Designing a minibinder against the CapF C-terminal domain

How do we recognize a protein surface where oily and charged side chains sit side by side? Covering the oily groups releases water, which helps, but stripping water from a charge is costly unless a partner takes its place. That is the problem at this site on our target, a bacterial capsular polysaccharide assembling protein containing a CapF C-terminal domain.

Here is the target: MLDKKVIIEQLPIGGDNGLERRIFSEKGEMAQILNRTDEAFKQLVYWELDSTNSDQERGHHYHGRRIERIYVLTGELELLLKDIESSDNKKVTIKAGNRVTISPRVAHAYRSLMYSQVLEYSPEPYDPIDTYPYKVVT

And here is our 86-residue starting minibinder: GLRFRVDLDNIKTIKGDNYVVYPRKLRNSVRTYAEFIDGGEKIQVLFAVVIEKDGVKVRILYSNVKDLSVDATLDGDILTVEIRVN

The two are predicted to dock like this:
């Protein structure tokens, strides 16, 4: 049941003092990506993916316990998903300003559609034995 | 709609009475946020003009309206952009 295990949000663009928003000005973009009391935040990873290497992908794994959060800083990617418990699969497009939550035991992979920059974060510290290779075919 | 030019050798804010455009070059693309009034509504659009060997491609990354198109052409270092709202 991928609809309950993968949540895709779009941060709004606004000129207000609103929380979890994107603001554009001469200085560039500023985004409050996360500002809430109910979210732990103990690991942060930055990565790029360049479309000029169209055979280059990231992921192709699932986690036993990790809740994976990502925010697309810029660009556009395909997100390939497979629920290893139900065998449901899905391919979705994610773009700059999207914030994504991937539950444990959902296999995932990313393929860029243009040069993209992504923040990946988690409520728990990294655990290297919690990653299981899994080729996502969609 | 809105039509403007971006000089790739001198990228800067473009603005007028009822619009602002913030172009930003990143690698082989120009990521552009535009905000303007069309038909009494405030239009907000974020797009990337991806510059390739034989031309440009436009990828719309955000729009607050459904029926919007963005076209871009590159001649030398001048990128001409047209945003249309239907």
């Amino acid at each position: 049941m991928l609809d309950k295990k993968v949540i895709i949000e779009q941060l709004p663009i606004g000129g207000d003092n609103g929380l979890e928003r994107r603001i554009f000005s001469e200085k560039g973009e500023m985004a409050q990506i996360l500002n809430r009391t109910d979210e732990a935040f103990k690991q942060l990873v930055y990565w790029e993916l360049d479309s000029t290497n169209s055979d280059q992908e990231r992921g192709h794994h699932y986690h036993g316990r990790r809740i994976e959060r990502i925010y697309v800083l810029t660009g556009e990617l395909e997100l390939l998903l497979k629920d290893i418990e139900s065998s449901d699969n899905k391919k979705v497009t994610i773009k700059a300003g999207n914030r994504v939550t991937i539950s444990p035991r959902v296999a995932h992979a990313y393929r860029s559609l243009m040069y993209s920059q992504v923040l990946e974060y988690s409520p728990e510290p990294y655990d290297p034995i919690d990653t299981y290779p899994y080729k996502v075919v969609t | 709609g809105l039509r403007f030019r971006v000089d790739l050798d001198n990228i800067k804010t473009i603005k007028g009475d009822n619009y602002v455009v913030y172009p930003r070059k990143l690698r082989n693309s120009v990521r552009t946020y535009a905000e303007f009034i069309d038909g009494g509504e405030k239009i907000q659009v974020l797009f990337a003009v991806v510059i390739e060997k034989d031309g440009v491609k436009v990828r719309i990354l955000y729009s607050n309206v459904k029926d919007l198109s963005v076209d871009a052409t590159l001649d030398g270092d001048i990128l001409t952009v047209e945003i249309r709202v239907n």

All structures and effects on binding come from a computer model, and none was measured. Each step is compared with the reference, meaning the best design so far. Substitutions are always in the binder, and the target's residues are identified as such.

We begin with L26G and Y33V. L26, in a loop, rests against target Y115, while Y33 on strand 4 covers target I13 and F24. The pair is computed to be strongly unfavorable, and the binder has no reliable placement. Both substitutions remove hydrophobic surface, so either could be responsible.

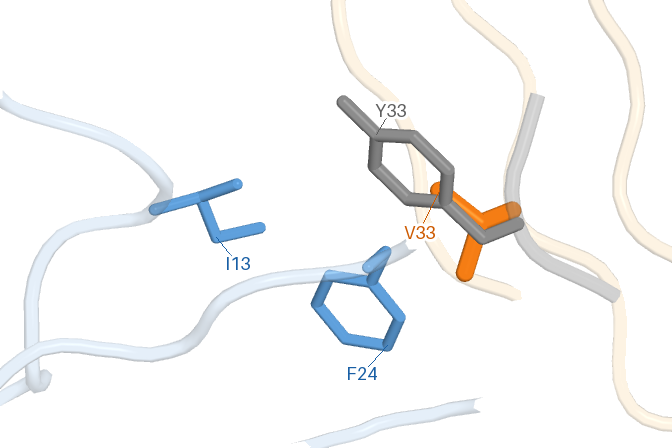
Y33V beside target I13 and F24, with the old side chain gray, the new one orange and target residues blue. These views use one predicted model apiece and draw its polar contacts as dashes; the text follows the consensus of the predictions, so the two can differ.

Next is R59H on strand 6, where arginine forms a salt bridge with target E76 and leans on target M114. This is computed to be favorable and becomes the reference. Histidine hydrogen-bonds to target E76 and contacts target L113 and M114, although binder R27 loses its salt bridge to target E48. A compact ring probably fits this patch better while still giving the carboxylate a partner.

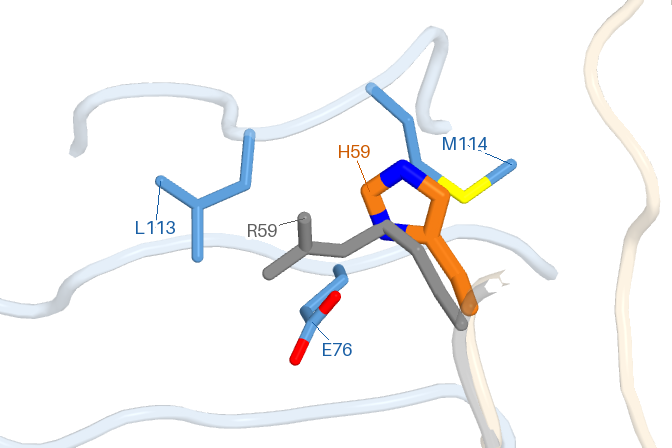
R59H with target E76, L113 and M114.

Now take Y22F with R31F. Y22 on strand 3 lies along target F24, S25 and E26. R31 on strand 4 pairs with target E29, hydrogen-bonds to target T74 and sits near the like charge of target R22. The computed effect is very unfavorable, leaving the binding arrangement uncertain. Both positions lose polar groups, and we cannot separate their effects.

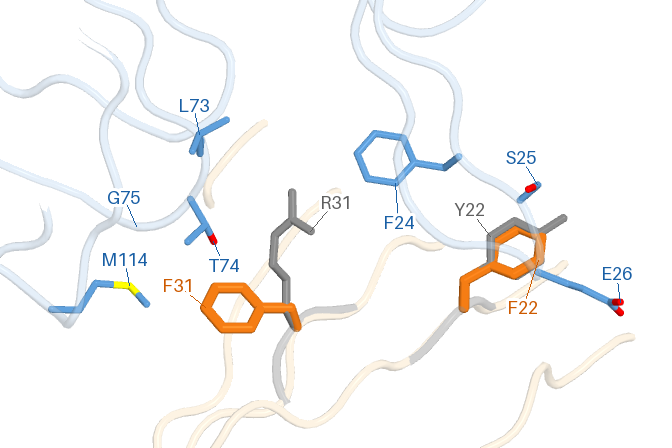
Y22F and R31F laid onto the earlier pose, near target F24, S25, E26 and T74.

T13S and Y33P alter a loop contact with target E26 and the ring covering target I13 and F24. Together they are computed to be highly unfavorable. No dependable complex emerges. Proline is a plausible culprit, since it removes both the aromatic ring and a backbone NH in a strand, but it is not tested alone.

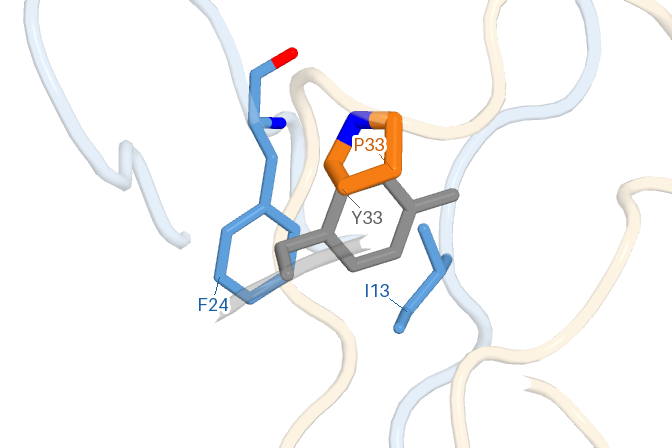
Y33P laid onto the earlier pose, beside target I13 and F24.

Q44L changes a strand 5 residue that grazes target I13, and H59I replaces the histidine engaging target E76, L113 and M114. This step is computed to be strongly unfavorable, with no convincing placement. Isoleucine cannot hydrogen-bond to the carboxylate, which may matter, though Q44L could also contribute.

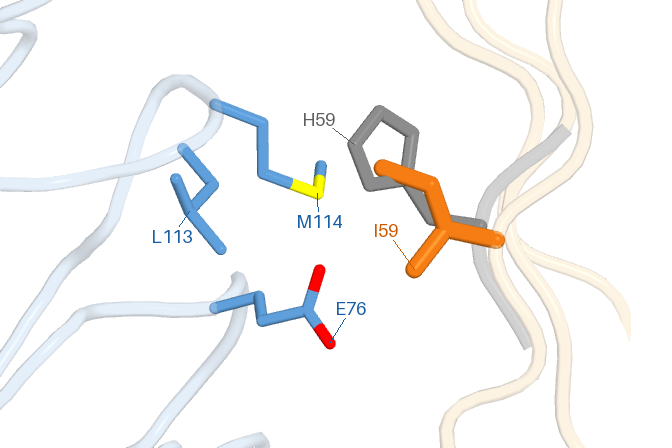
H59I with target E76, L113 and M114.

What about L61K? This strand 6 leucine lightly brushes target G75, E76, K95, A96 and M114. The substitution is computed to be very unfavorable, and the complex becomes poorly defined. Lysine may bring a charge into a confined space near target K95, so light contact need not mean room for change.

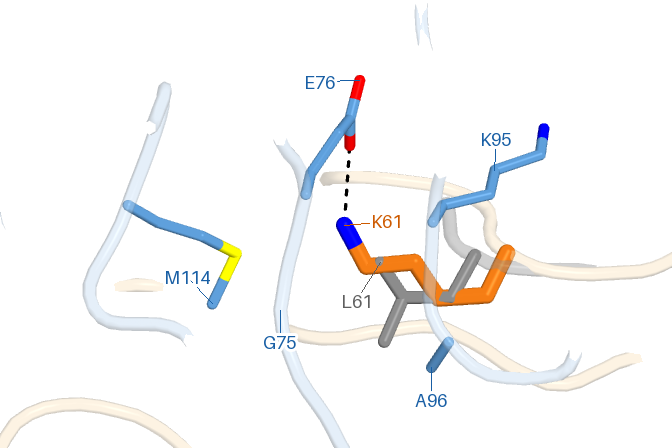
L61K among target G75, E76, K95, A96 and M114.

R24A removes a strand 3 arginine that hydrogen-bonds to the backbone of target E26. It is computed to be roughly neutral, and the reference stands. Alanine makes no lasting contact, binder R27 loses its bridge to target D50, and binder R31 no longer meets target R22 or hydrogen-bonds to target T74. The bond from R24 seems dispensable, though reduced repulsion could be offsetting the losses.

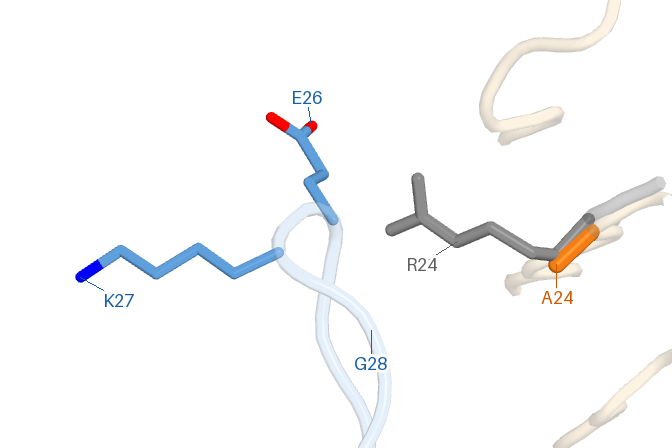
R24A near target E26, K27 and G28.

R24G revisits that position alongside R27G, whose loop arginine pairs with target D50 and lies against target Y115. The computed outcome is strongly unfavorable, and the binder's position is unresolved. Since alanine is tolerated at 24, suspicion falls on losing R27, but glycine might also loosen strand 3.

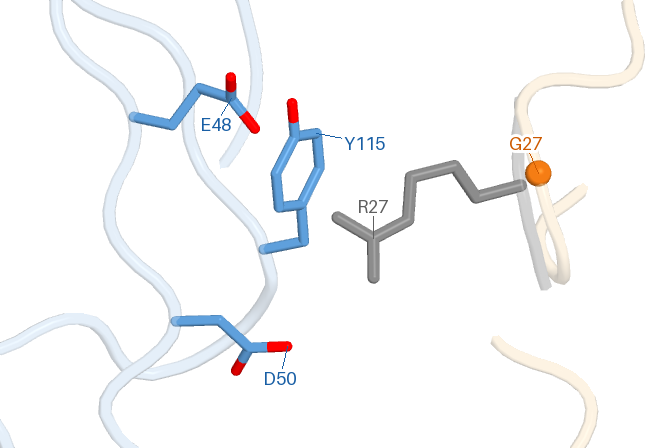
R27G near target E48, D50 and Y115.

Y22R replaces the ring lying along target F24, S25 and E26. This is computed to be highly unfavorable. Arginine still touches target S25 and gains a salt bridge to target E26, which also accepts a new hydrogen bond from binder T13. However, its contact with target F24 disappears, suggesting that these polar gains cannot replace aromatic packing.

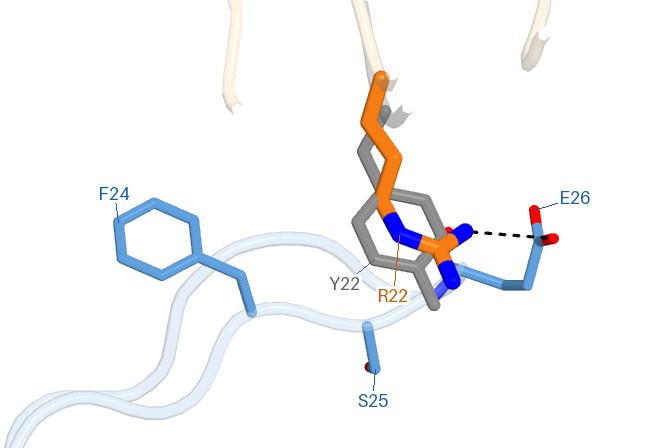
Y22R with target F24, S25 and E26.

R24M and R31Y exchange two arginines, one bonded to the backbone of target E26, the other to target E29 and T74. The combination is computed to be very unfavorable and yields no trustworthy arrangement. As with phenylalanine, a bulky ring may fit poorly at 31, although neither is tried alone.

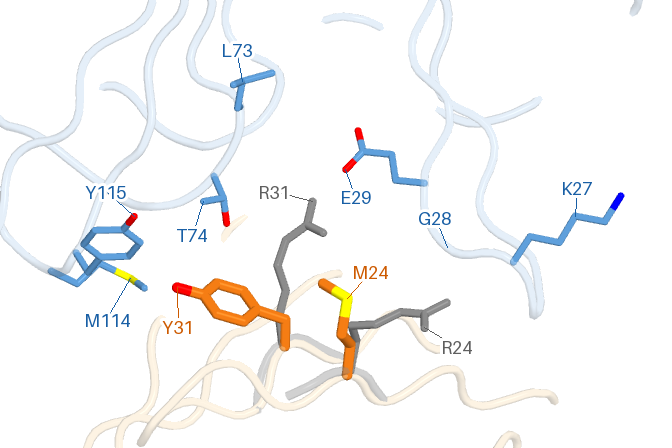
R24M and R31Y laid onto the earlier pose, near target K27, E29, T74 and M114.

R27S and Y33A shorten the side chains reaching target D50 and Y115 in one patch and target I13 and F24 in another. The computed result is strongly unfavorable, with no settled placement. Weakening two patches at once may leave too little to hold the binder.

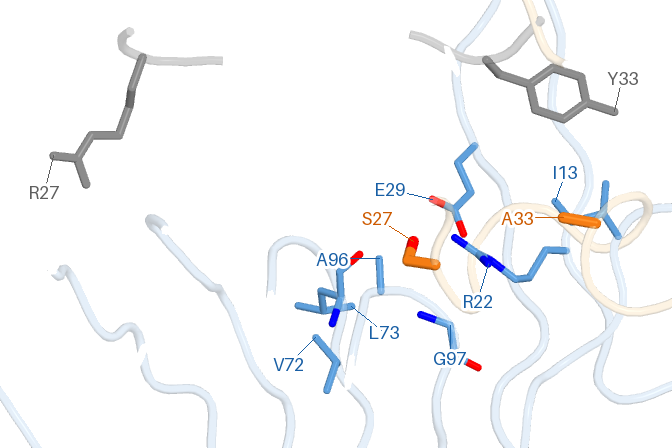
R27S and Y33A laid onto the earlier pose, near target I13, R22, E29 and L73.

Consider R31Q with D77N. R31 bonds to target E29 and T74 while close to target R22, and loop residue D77 has no persistent contact. The pair is computed to be favorable, and both join H59 in the reference. Q31 only skims target T74 and A96, N77 stays uninvolved, and binder R27 switches from target D50 to target E48. Relief of charge repulsion may outweigh the lost bonds, though neither substitution is isolated.

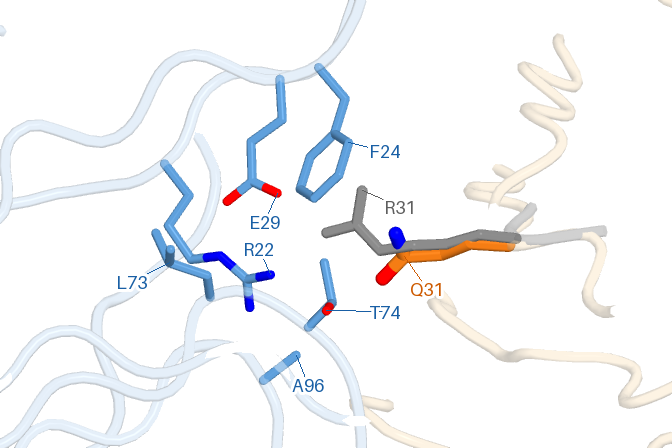
R31Q with target R22, E29, T74 and A96.

K15H replaces a strand 2 lysine paired with target E26, and V50F enlarges a strand 5 valine touching target M114. This is computed to be highly unfavorable. H15 loses the salt bridge, and F50 still meets target M114. Binder H59 loses target L113, while binder Q31 gains a hydrogen bond to target T74. Lost charge pairing, crowding by the ring, or both could explain it.

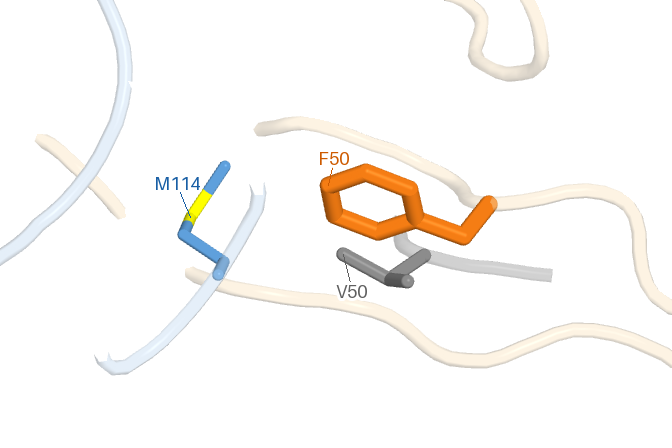
V50F beside target M114.

Y33R and L46V change two residues that contact target F24, from strands 4 and 5, with Y33 also reaching target I13. The computed effect is very unfavorable. Both replacements still touch target F24, but R33 gives up target I13 and binder Y22 loses target F24. New polar contacts, including a hydrogen bond from R33 to the backbone of target S25, apparently cannot repay the thinner hydrophobic cluster.

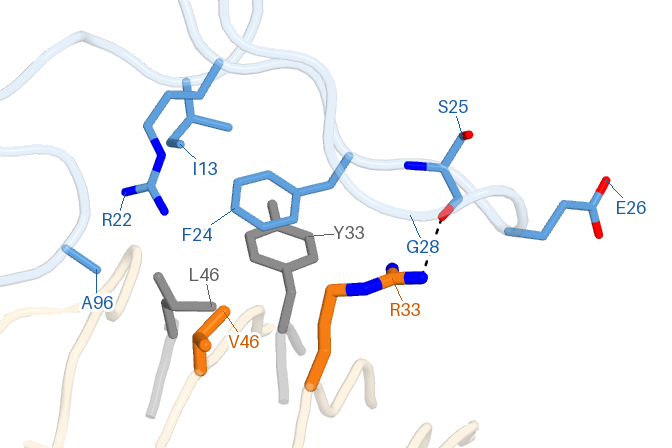
Y33R and L46V near target I13, R22, F24 and S25.

R84E reverses a charge on strand 8, where there is no regular target contact. It is computed to be about neutral and is not kept. Binder R27 regains target D50, but E84 also stays out of the interface, which probably explains the indifference.

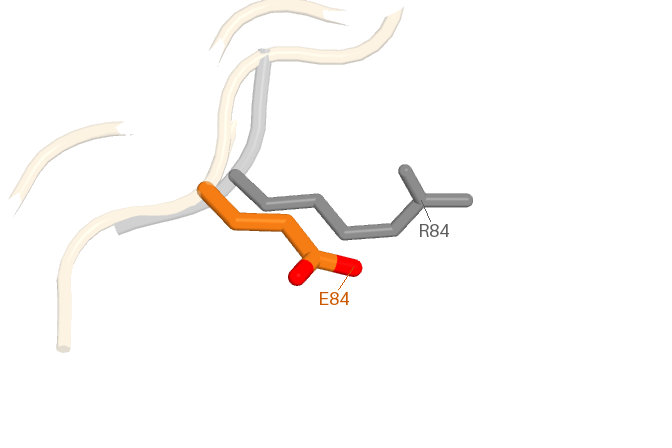
R84E, with no target residue near enough to draw.

Y22F returns, this time with Y62I. Y22 lies along target F24, S25 and E26, and Y62 on strand 6 rests against target Q10 and I13. The step is computed to be strongly unfavorable, without a reliable complex. The missing hydroxyl at 22 or the missing ring at 62 could be the cause, so we cannot assume that Y22F is harmless.

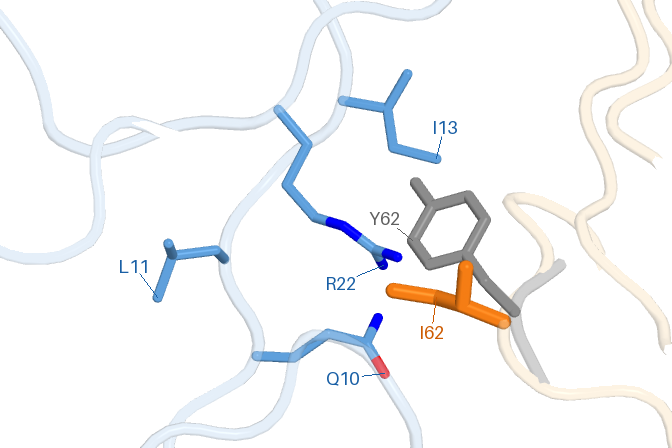
Y62I laid onto the earlier pose, near target Q10, L11, I13 and R22.

N28D and T32F change a loop residue and a strand 4 residue, neither in sustained contact with the target. They are computed to be favorable, and both enter the reference. D28 grazes target S51 and Y115, F32 makes no stable contact, and binder R27 now bridges to target D50 as well as target E48. Perhaps the loop is better positioned, but the contacts do not fully explain the gain, since R84E restores that same bridge without benefit.

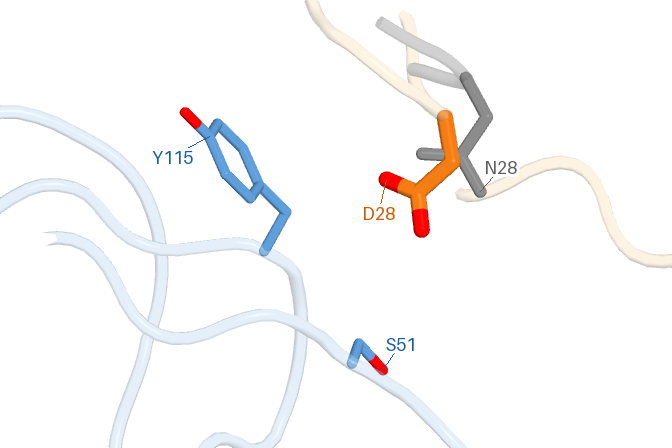
N28D beside target S51 and Y115.

Y22N puts a small amide in place of the ring against target F24, S25 and E26. The computed outcome is highly unfavorable. N22 holds no lasting contact, and the binder sits differently on the target. Taken with Y22R, this suggests that the tyrosine helps anchor the interface.

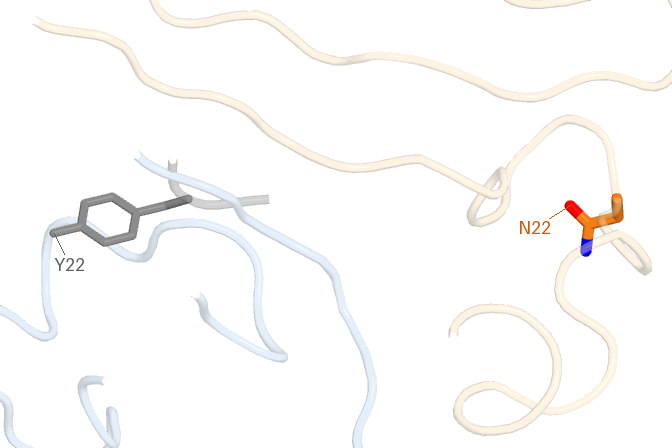
Y22N with the old binder laid onto the new pose, and no target residue near enough to draw.

The best design carries R59H, R31Q, D77N, N28D and T32F, and is computed to be far more favorable than the start, with a confidently predicted interface. Its sequence is: GLRFRVDLDNIKTIKGDNYVVYPRKLRDSVQFYAEFIDGGEKIQVLFAVVIEKDGVKVHILYSNVKDLSVDATLDGNILTVEIRVN

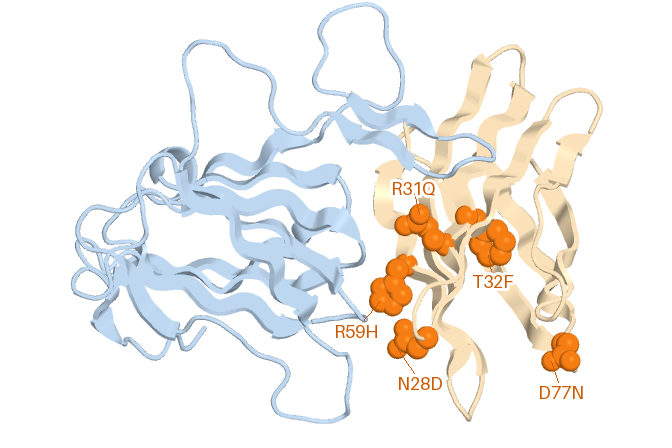
The whole final complex, with the target pale blue, the binder pale orange and side chains that differ from the start as orange spheres.

So what does this target want? The predictions favor broad hydrophobic cover over target I13 and F24, supplied by binder Y22, Y33, L46 and Y62, with the clearest evidence for tyrosine at 22. Around target M114, the favored design keeps small side chains at 48 and 50, and uses histidine at 59 to combine packing with a hydrogen bond to target E76. Nearby, binder I60 makes a backbone hydrogen bond to target K95, and position 61 prefers leucine to lysine.

The favored design also places binder R27 against target E48, D50 and Y115, and has neutral glutamine at 31, where arginine approached target R22. The predictions argue against trading aromatic packing for extra polar bonds. More tentatively, because these substitutions come in pairs, they discourage rings at 31 or 50, shortening L26 or R27, and putting glycine or proline into the interface strands.